# Fitting nanobody loops to a bacterial toxin

A surface that mixes hydrocarbon with charge poses a chemical problem. A binder must shield the greasy side chains from water without stranding charged groups, and its loops must do both in one arrangement. Here that surface belonged to a bacterial toxin, at a site built from helices and a strand, and the binder was a nanobody.

Target sequence: MPIYKFTAKAQQDLTRIIHYTVEMWGQVQATTYIDGLESRAESLAQTPKIAKPCPDIYTGLRCFPYENHLLYFMEAPHGITIVRVLHEGMNPALHLEDAQNYKSKG

Starting nanobody: QVQLVESGGGLVQAGGSLRLSCAASGSISIIRYTGWYRQAPGKQRDFLAVISRDGSTEYADSVKGRFTISRDNAKNTAYLQMNSLKVEDTAVYYCAASYFGSILWAYWGQGTQVTVSS

In silico complex, binder last:
Amino acid sequence: MPIYKFTAKAQQDLTRIIHYTVEMWGQVQATTYIDGLESRAESLAQTPKIAKPCPDIYTGLRCFPYENHLLYFMEAPHGITIVRVLHEGMNPALHLEDAQNYKSKG
Amino acid sequence: QVQLVESGGGLVQAGGSLRLSCAASGSISIIRYTGWYRQAPGKQRDFLAVISRDGSTEYADSVKGRFTISRDNAKNTAYLQMNSLKVEDTAVYYCAASYFGSILWAYWGQGTQVTVSS
Repeated sequence: MPIYKFTAKAQQDLTRIIHYTVEMWGQVQATTYIDGLESRAESLAQTPKIAKPCPDIYTGLRCFPYENHLLYFMEAPHGITIVRVLHEGMNPALHLEDAQNYKSKG
Repeated sequence: QVQLVESGGGLVQAGGSLRLSCAASGSISIIRYTGWYRQAPGKQRDFLAVISRDGSTEYADSVKGRFTISRDNAKNTAYLQMNSLKVEDTAVYYCAASYFGSILWAYWGQGTQVTVSS
């Protein structure tokens, strides 16, 4: 059964988002964000091709919207690996150089 | 922020039993998973058991049938019941907590020593 995983950088992205959500809107909103993200990630692991390719950033990268963020991920033998979670207003080229470094290493 | 505090470690004879506790405080409603790990001197930290918010559990093969993870939601505490202890179970035991099922441990306790003597 395909599964999702996070890179260390994606983990950092999500930890910031979750802690900010708790601080600004409380634990109920953070719980809602976490539950929805997990459901979306499970769906993407099953059917990764529903996400749009982002080849102008890096070959093999896909992105999918979730709340005010975009999930950036790569297909992998286990399902998918989410490499970044960035706010939808960010310039992805400026923030995805670290994802390129992770892919080139492994 | 979430804080995790382990307790219940100590010295026990082989064949004995011990129950570890992991008390959580702070923003605990964001926690989906609580797990137990151990680290023997000179070794890497080994997975032992995990329990989800819905009560589902999973165990490392090395401890299946001897260890049981459980939780008390009213006390915000997870437990590791360890039976039939062996000298090779000697280690520092850590609890961990995560908000995702992909084994993304965001919080760790400071650990509690378990020593099993023959």

Nothing was measured in a laboratory: the structures were modelled, and every effect was judged by computation. Residues are numbered sequentially along each chain, not by an antibody scheme. Each round edited the nanobody's binding loops (CDR1, CDR2 or CDR3) and was compared with the baseline, the best design up to that point.

## Round 1

Arg32→Lys + Tyr99→Phe + Ser102→Ile kept a positive charge in CDR1 and removed hydroxyl groups from CDR3. The starting nanobody could not be placed reliably on the toxin, so the old residues had no assignable partners.

Predicted affinity was lower. The variant's placement was also uncertain, leaving no contacts to explain the loss.

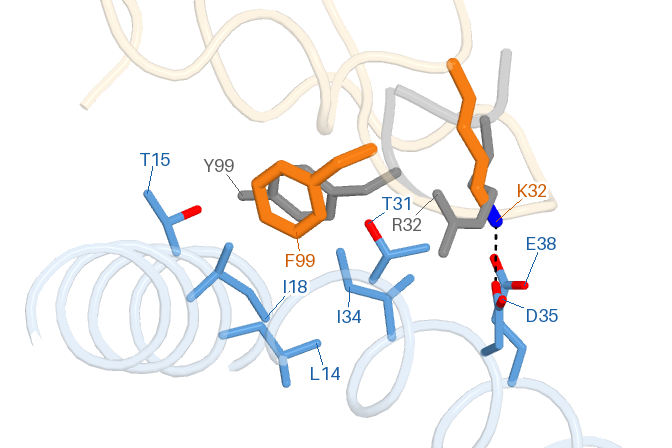
Tyr99→Phe and Arg32→Lys are shown with target Ile18, Ile34 and Asp35, with old side chains gray, new ones orange and target residues blue. Each close-up shows one of several predicted models, with close polar atoms joined by dashes; some don't hold up in repeat predictions, and the text doesn't count them.

## Round 2

Ile28→Val + Tyr33→Ala + Leu104→Lys shrank two CDR1 side chains and put a charge in CDR3, all at positions with undefined contacts.

The modelled interaction got weaker. No dependable binding geometry emerged, and the starting design remained the baseline.

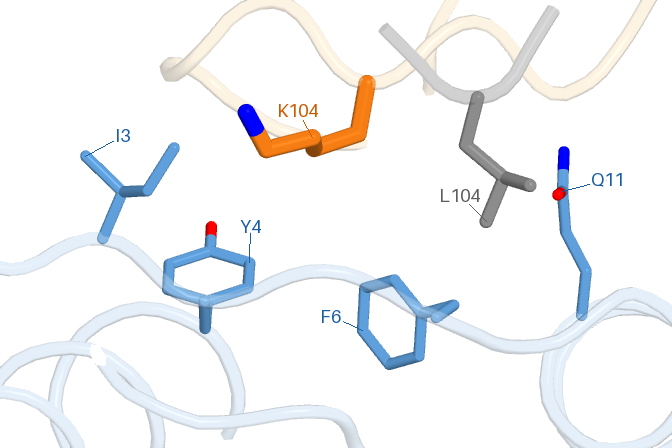
Leu104→Lys is shown with target Tyr4, Phe6 and Gln11.

## Round 3

Arg32→Asp + Gly101→Thr reversed a CDR1 charge and replaced a flexible CDR3 glycine. Neither old residue had an established partner.

The result was a predicted loss. Threonine restricts a backbone more than glycine does, but without a trustworthy complex the cause stayed unknown.

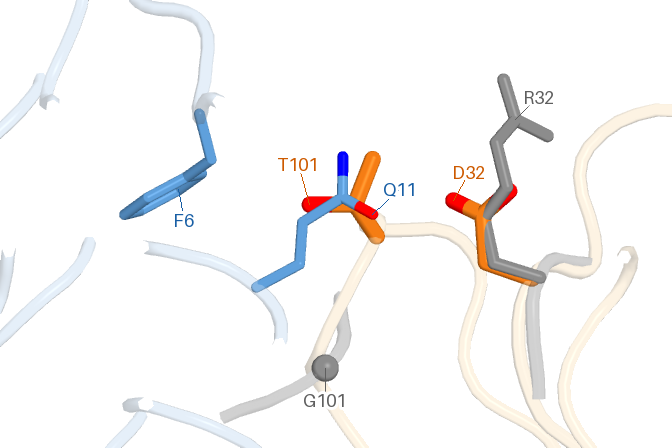
Arg32→Asp and Gly101→Thr appear with target Phe6 and Gln11, the old binder overlaid on the new pose.

## Round 4

Ile28→Leu + Phe100→Tyr + Ser102→Ala moved a branch point, added a hydroxyl and removed another. What the original residues touched was unresolved.

Predicted binding was reduced. These conservative edits left the nanobody's position in doubt and were dropped.

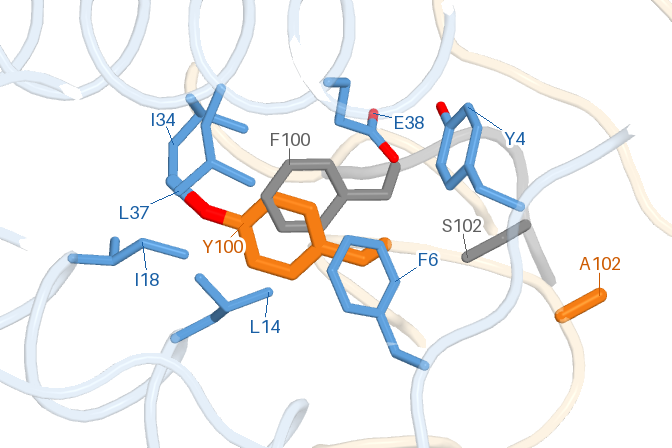
Phe100→Tyr and Ser102→Ala are shown with target Tyr4, Phe6 and Leu14.

## Round 5

Tyr99→Leu + Phe100→Leu exchanged adjacent CDR3 rings, both without known contacts, for aliphatic side chains.

This pair was expected to reduce affinity. It preserved hydrophobic character but yielded no credible interface to interpret.

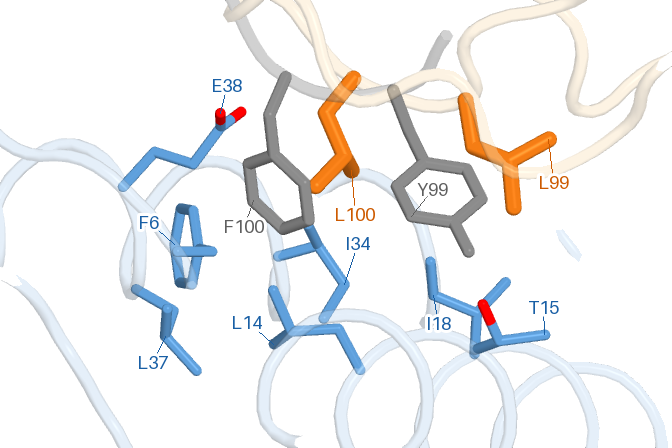
Tyr99→Leu and Phe100→Leu are shown with target Leu14, Ile18 and Ile34.

## Round 6

Ile28→Glu + Tyr99→Val + Phe100→Ile made CDR1 more acidic and gave CDR3 stiff, β-branched residues. The old side chains had no defined interactions.

Again, predicted affinity was lower, and the complex was too uncertain to say why.

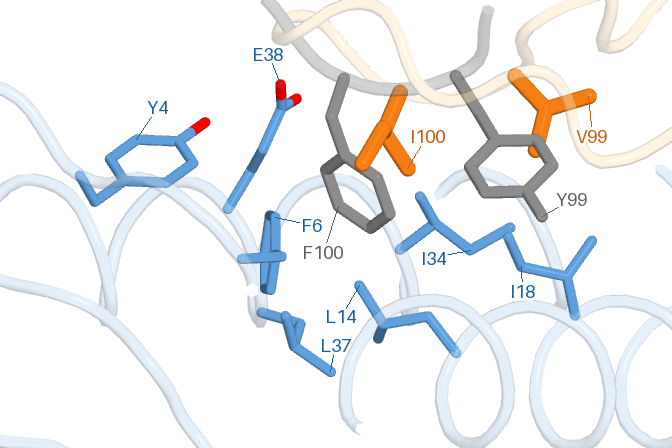
Tyr99→Val and Phe100→Ile are shown with target Phe6, Leu14 and Ile34.

## Round 7

Ser29→Ile + Tyr33→Gln + Phe100→Tyr made one CDR1 position greasier, removed a ring from another and added a CDR3 hydroxyl. None had identifiable target neighbors beforehand.

The modelled interaction weakened. With the docking still unsettled, no edit could be singled out.

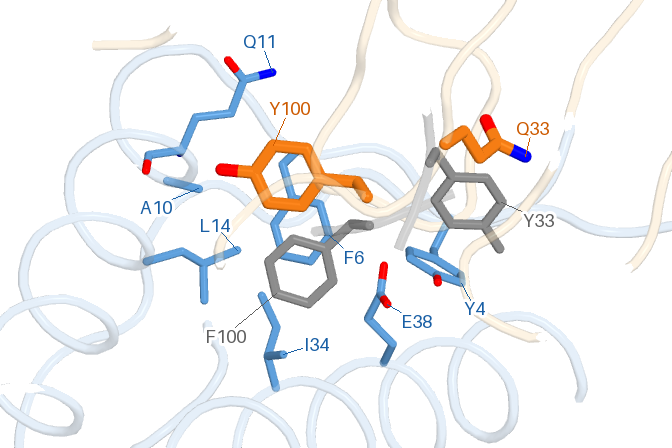
Phe100→Tyr and Tyr33→Gln are shown with target Phe6, Leu14 and Glu38.

## Round 8

Arg32→Glu + Gly101→Leu + Tyr107→Asn reversed the CDR1 charge and redistributed bulk along CDR3, again at positions with unassigned contacts.

A predicted loss followed. An added acid might be repelled by the toxin's acidic residues, though no reliable structure supported that inference.

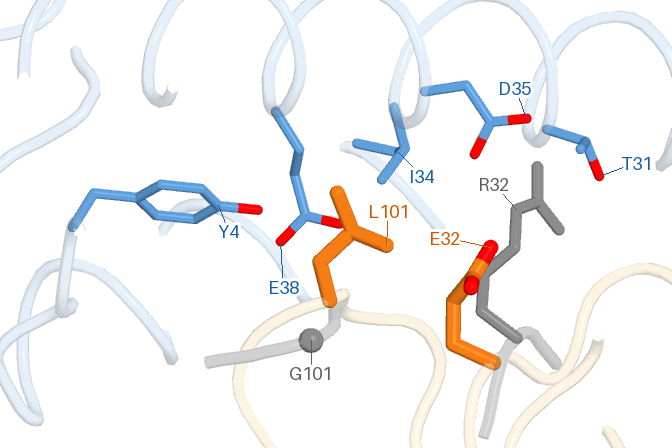
Gly101→Leu and Arg32→Glu are shown with target Ile34, Asp35 and Glu38.

## Round 9

Tyr99→Lys + Phe100→Ile replaced the CDR3 aromatic pair, whose partners were undetermined, with a cation and a branched hydrocarbon.

Predicted binding was reduced, and no convincing placement appeared to account for it.

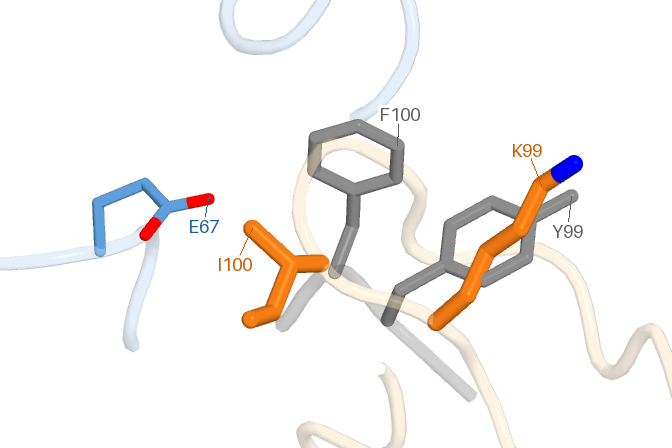
Tyr99→Lys and Phe100→Ile appear with target Glu67, the old binder overlaid on the new pose.

## Round 10

Arg53→Asn + Tyr99→Ile + Ser102→Lys shifted a positive charge from CDR2 to CDR3 and removed a ring. The old residues had no dependable contacts.

Predicted affinity fell. The new contacts were equally unclear, and the starting sequence stayed as the baseline.

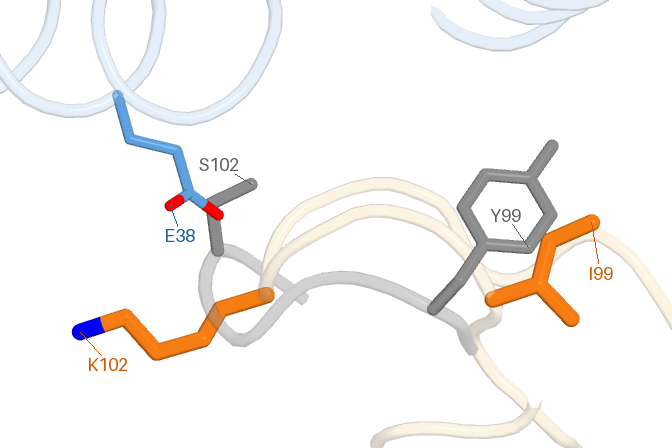
Tyr99→Ile and Ser102→Lys appear with target Glu38, the old binder overlaid on the new pose.

## Round 11

Arg32→Lys + Tyr99→Phe + Gly101→Arg repeated two edits from round 1 alongside a new CDR3 cation. The replaced residues had no settled partners.

Predicted binding improved, and this design became the baseline. The nanobody now took a well-defined position. Lys32 formed salt bridges with target Asp35 and Glu38 and leaned against target Ile34. Phe99 nestled among target Thr15, Ile18 and Ile34, a largely nonpolar setting that plausibly suited a ring without a hydroxyl. Arg101 made backbone hydrogen bonds with target Tyr4 and Glu38.

The shared edits had not sufficed in round 1, which suggested a role for Arg101. That round also carried Ile102, however, so the comparison did not isolate the arginine.

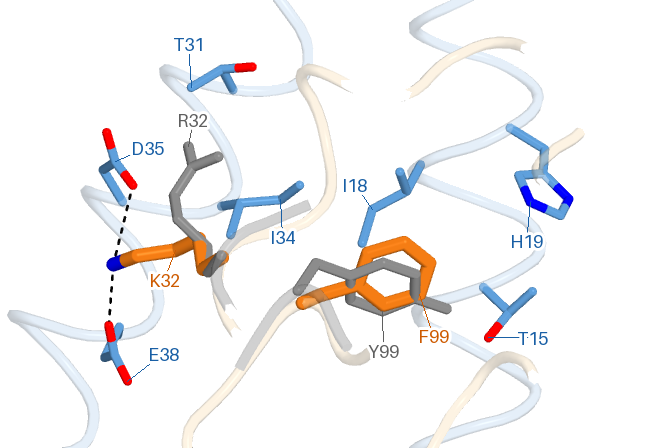
Tyr99→Phe and Arg32→Lys are shown with target Thr15, Ile18, Ile34, Asp35 and Glu38.

## Round 12

Phe100→Leu + Ser102→Ile changed the CDR3 residues flanking Arg101. Phe100 had lain against target Tyr4, Phe6, Leu14, Ile18, Ile34 and Leu37, while Ser102 only grazed target Phe6.

The predicted gain was large, and both edits entered the baseline. Leu100 contacted target Phe6, Leu14 and Glu38. Ile102 covered target Tyr4 and Phe6 and made a backbone hydrogen bond with Glu38.

Neighboring residues adjusted too. The binder's Phe99 reached target Leu14, and Arg101 lost its bond to target Tyr4 while settling against Glu38 and hydrogen-bonding to the Asp35 backbone. Salt bridges from Lys32 to target Glu38 and from Arg53 to target Asp35 disappeared.

Perhaps the smaller leucine let the loop reseat while isoleucine shielded the target's rings. Each edit had appeared in a predicted loss (rounds 5 and 1), so any benefit apparently depended on the surrounding sequence.

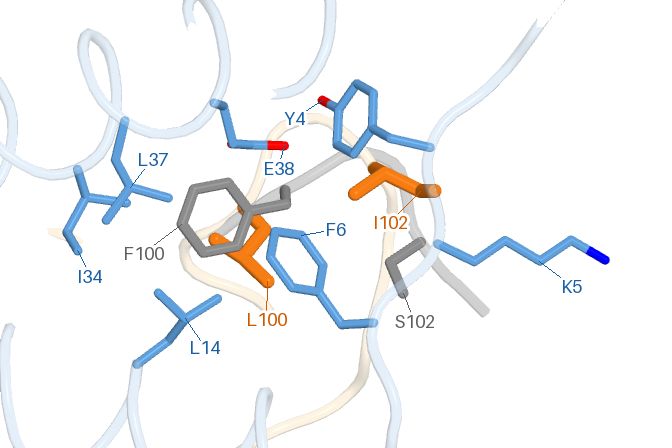
Phe100→Leu and Ser102→Ile are shown with target Tyr4, Phe6, Leu14 and Glu38.

## Round 13

Ile28→Tyr + Leu104→Asp + Tyr107→Lys enlarged a CDR1 residue and put charges into CDR3. Ile28 had brushed target Gln27, Leu104 had rested on target Phe6 and Gln11, and Tyr107 had packed against and hydrogen-bonded to target His19.

The modelled interaction got much weaker, and the defined binding geometry was lost. Placing a carboxylate against a hydrophobic ring was probably costly, consistent with the other charge tried at 104 in round 2. Losing Tyr107 or enlarging residue 28 could also have contributed.

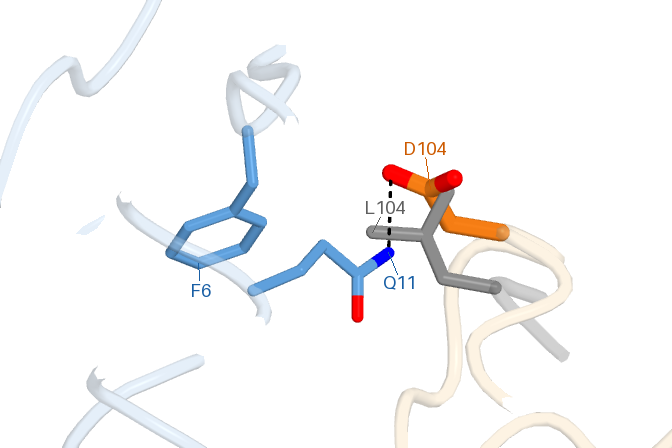
Leu104→Asp is shown with target Phe6 and Gln11.

## Round 14

Ile28→Val + Ser29→Leu + Asp54→Glu altered CDR1 and CDR2. Ile28 had made only glancing contact with target Gln27, whereas Ser29 had packed against it and hydrogen-bonded through both backbone and side chain. Asp54 had no persistent partner.

Predicted affinity was higher, and all three edits were carried forward. Val28 gained a backbone hydrogen bond with target Gln27. Leu29 kept the backbone bond and packing despite losing the hydroxyl, and Glu54 still had no steady contact. A better backbone fit around that glutamine may explain the gain, although no edit was tested alone.

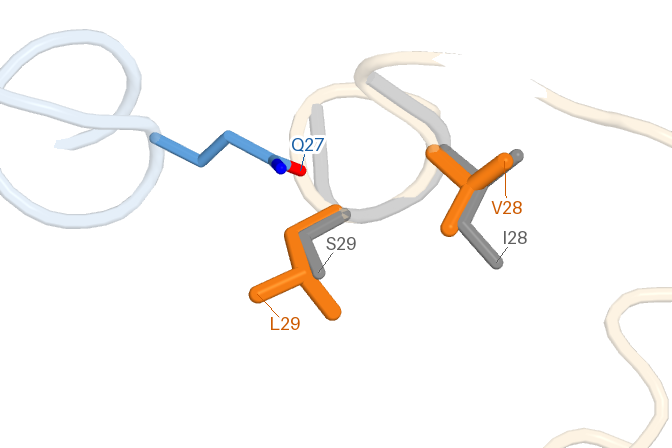
Ser29→Leu and Ile28→Val are shown with target Gln27.

## Round 15

Ser27→Thr + Phe99→Met + Ala106→Pro touched both contacting loops. The binder's Ser27 had sat against target Val22 and Gln27, and Phe99 against target Leu14, Thr15, Ile18 and Ile34. Ala106 had just skimmed target Gln11 and Thr15.

Predicted binding was sharply reduced, and the nanobody could no longer be placed with confidence. Flexible methionine may have filled the hydrophobic patch less well than a rigid ring. Alternatively, proline may have distorted CDR3 beside Trp105 and Tyr107. The baseline stood.

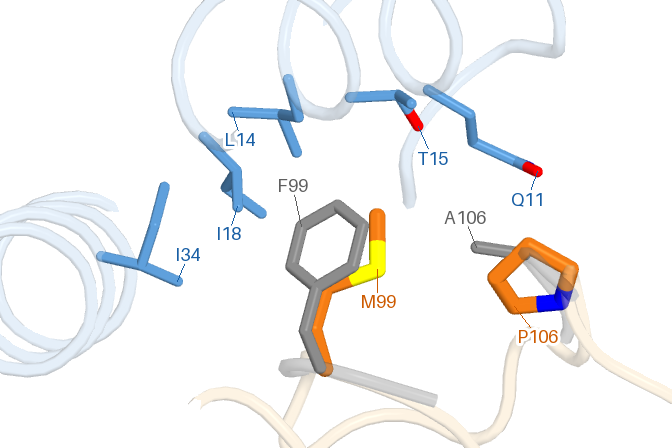
Phe99→Met and Ala106→Pro are shown with target Gln11, Leu14, Thr15, Ile18 and Ile34.

## Round 16

Lys32→Arg + Ile102→Ser restored two starting residues. Lys32 had formed a salt bridge with target Asp35, while Ile102 had covered target Tyr4 and Phe6 and made a backbone hydrogen bond with Glu38.

The reversions were expected to reduce affinity and were not kept. Arg32 preserved the salt bridge. Ser102 retained the Tyr4 contact and backbone bond, and added a side-chain hydrogen bond to target Glu38, but no longer packed against Phe6. The binder's Ser27 also lost contact with target Val22. The new polar bond probably did not repay the lost hydrophobic burial, though the edits were not separated.

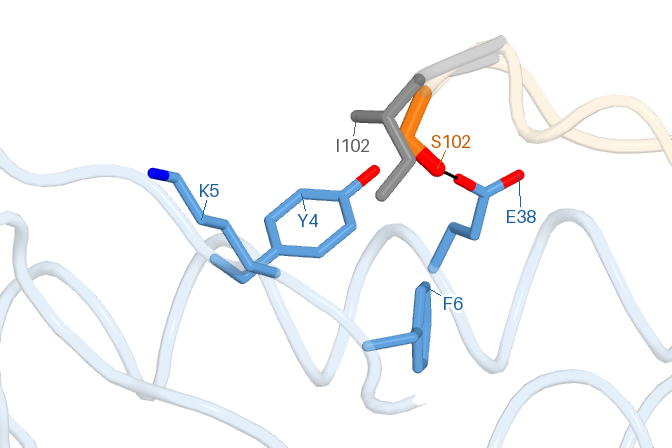
Ile102→Ser is shown with target Tyr4, Phe6 and Glu38.

## The resulting design

The best design came from round 14, with a confidently modelled interface and far higher predicted affinity than the start. It carried Ile28→Val + Ser29→Leu + Arg32→Lys + Asp54→Glu + Tyr99→Phe + Phe100→Leu + Gly101→Arg + Ser102→Ile.

Final nanobody: QVQLVESGGGLVQAGGSLRLSCAASGSVLIIKYTGWYRQAPGKQRDFLAVISREGSTEYADSVKGRFTISRDNAKNTAYLQMNSLKVEDTAVYYCAASFLRIILWAYWGQGTQVTVSS

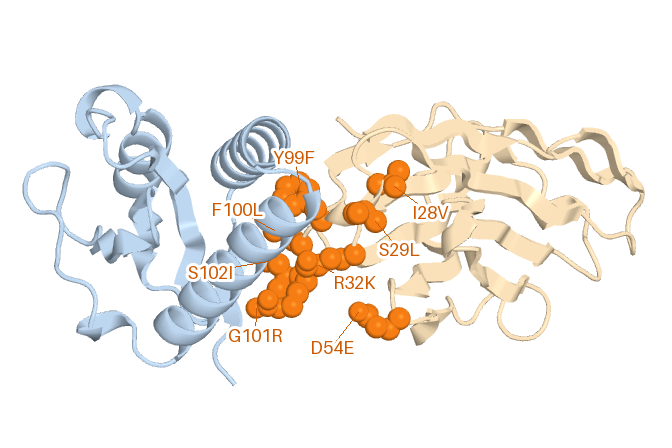
The final complex shows the target in pale blue and the binder in pale orange, with side chains that differ from the start as orange spheres.

## What this target wants

The predictions favor a hydrophobic CDR3 spanning the target's helices and strand. At binder position 99 they favor phenylalanine, against target Leu14, Thr15, Ile18 and Ile34. They favor aliphatic residues at 100, 102 and 104, together covering target Leu14, Tyr4 and Phe6.

Cations suited the acidic helix in the final model, where the binder's Lys32 paired with target Asp35 and Arg101 with target Glu42. Around the edges, binder Tyr107 engaged target His19, and backbone hydrogen bonds linked residues 28 and 29 to target Gln27 and Trp105 to target Gln11.

The predictions argue against acids at binder position 32, charges at 104, serine at 102, proline at 106, and giving up the rings at 99 or 107. Because edits always came in groups, these cautions are inferences, and an edit disfavored in one background may be favored in another.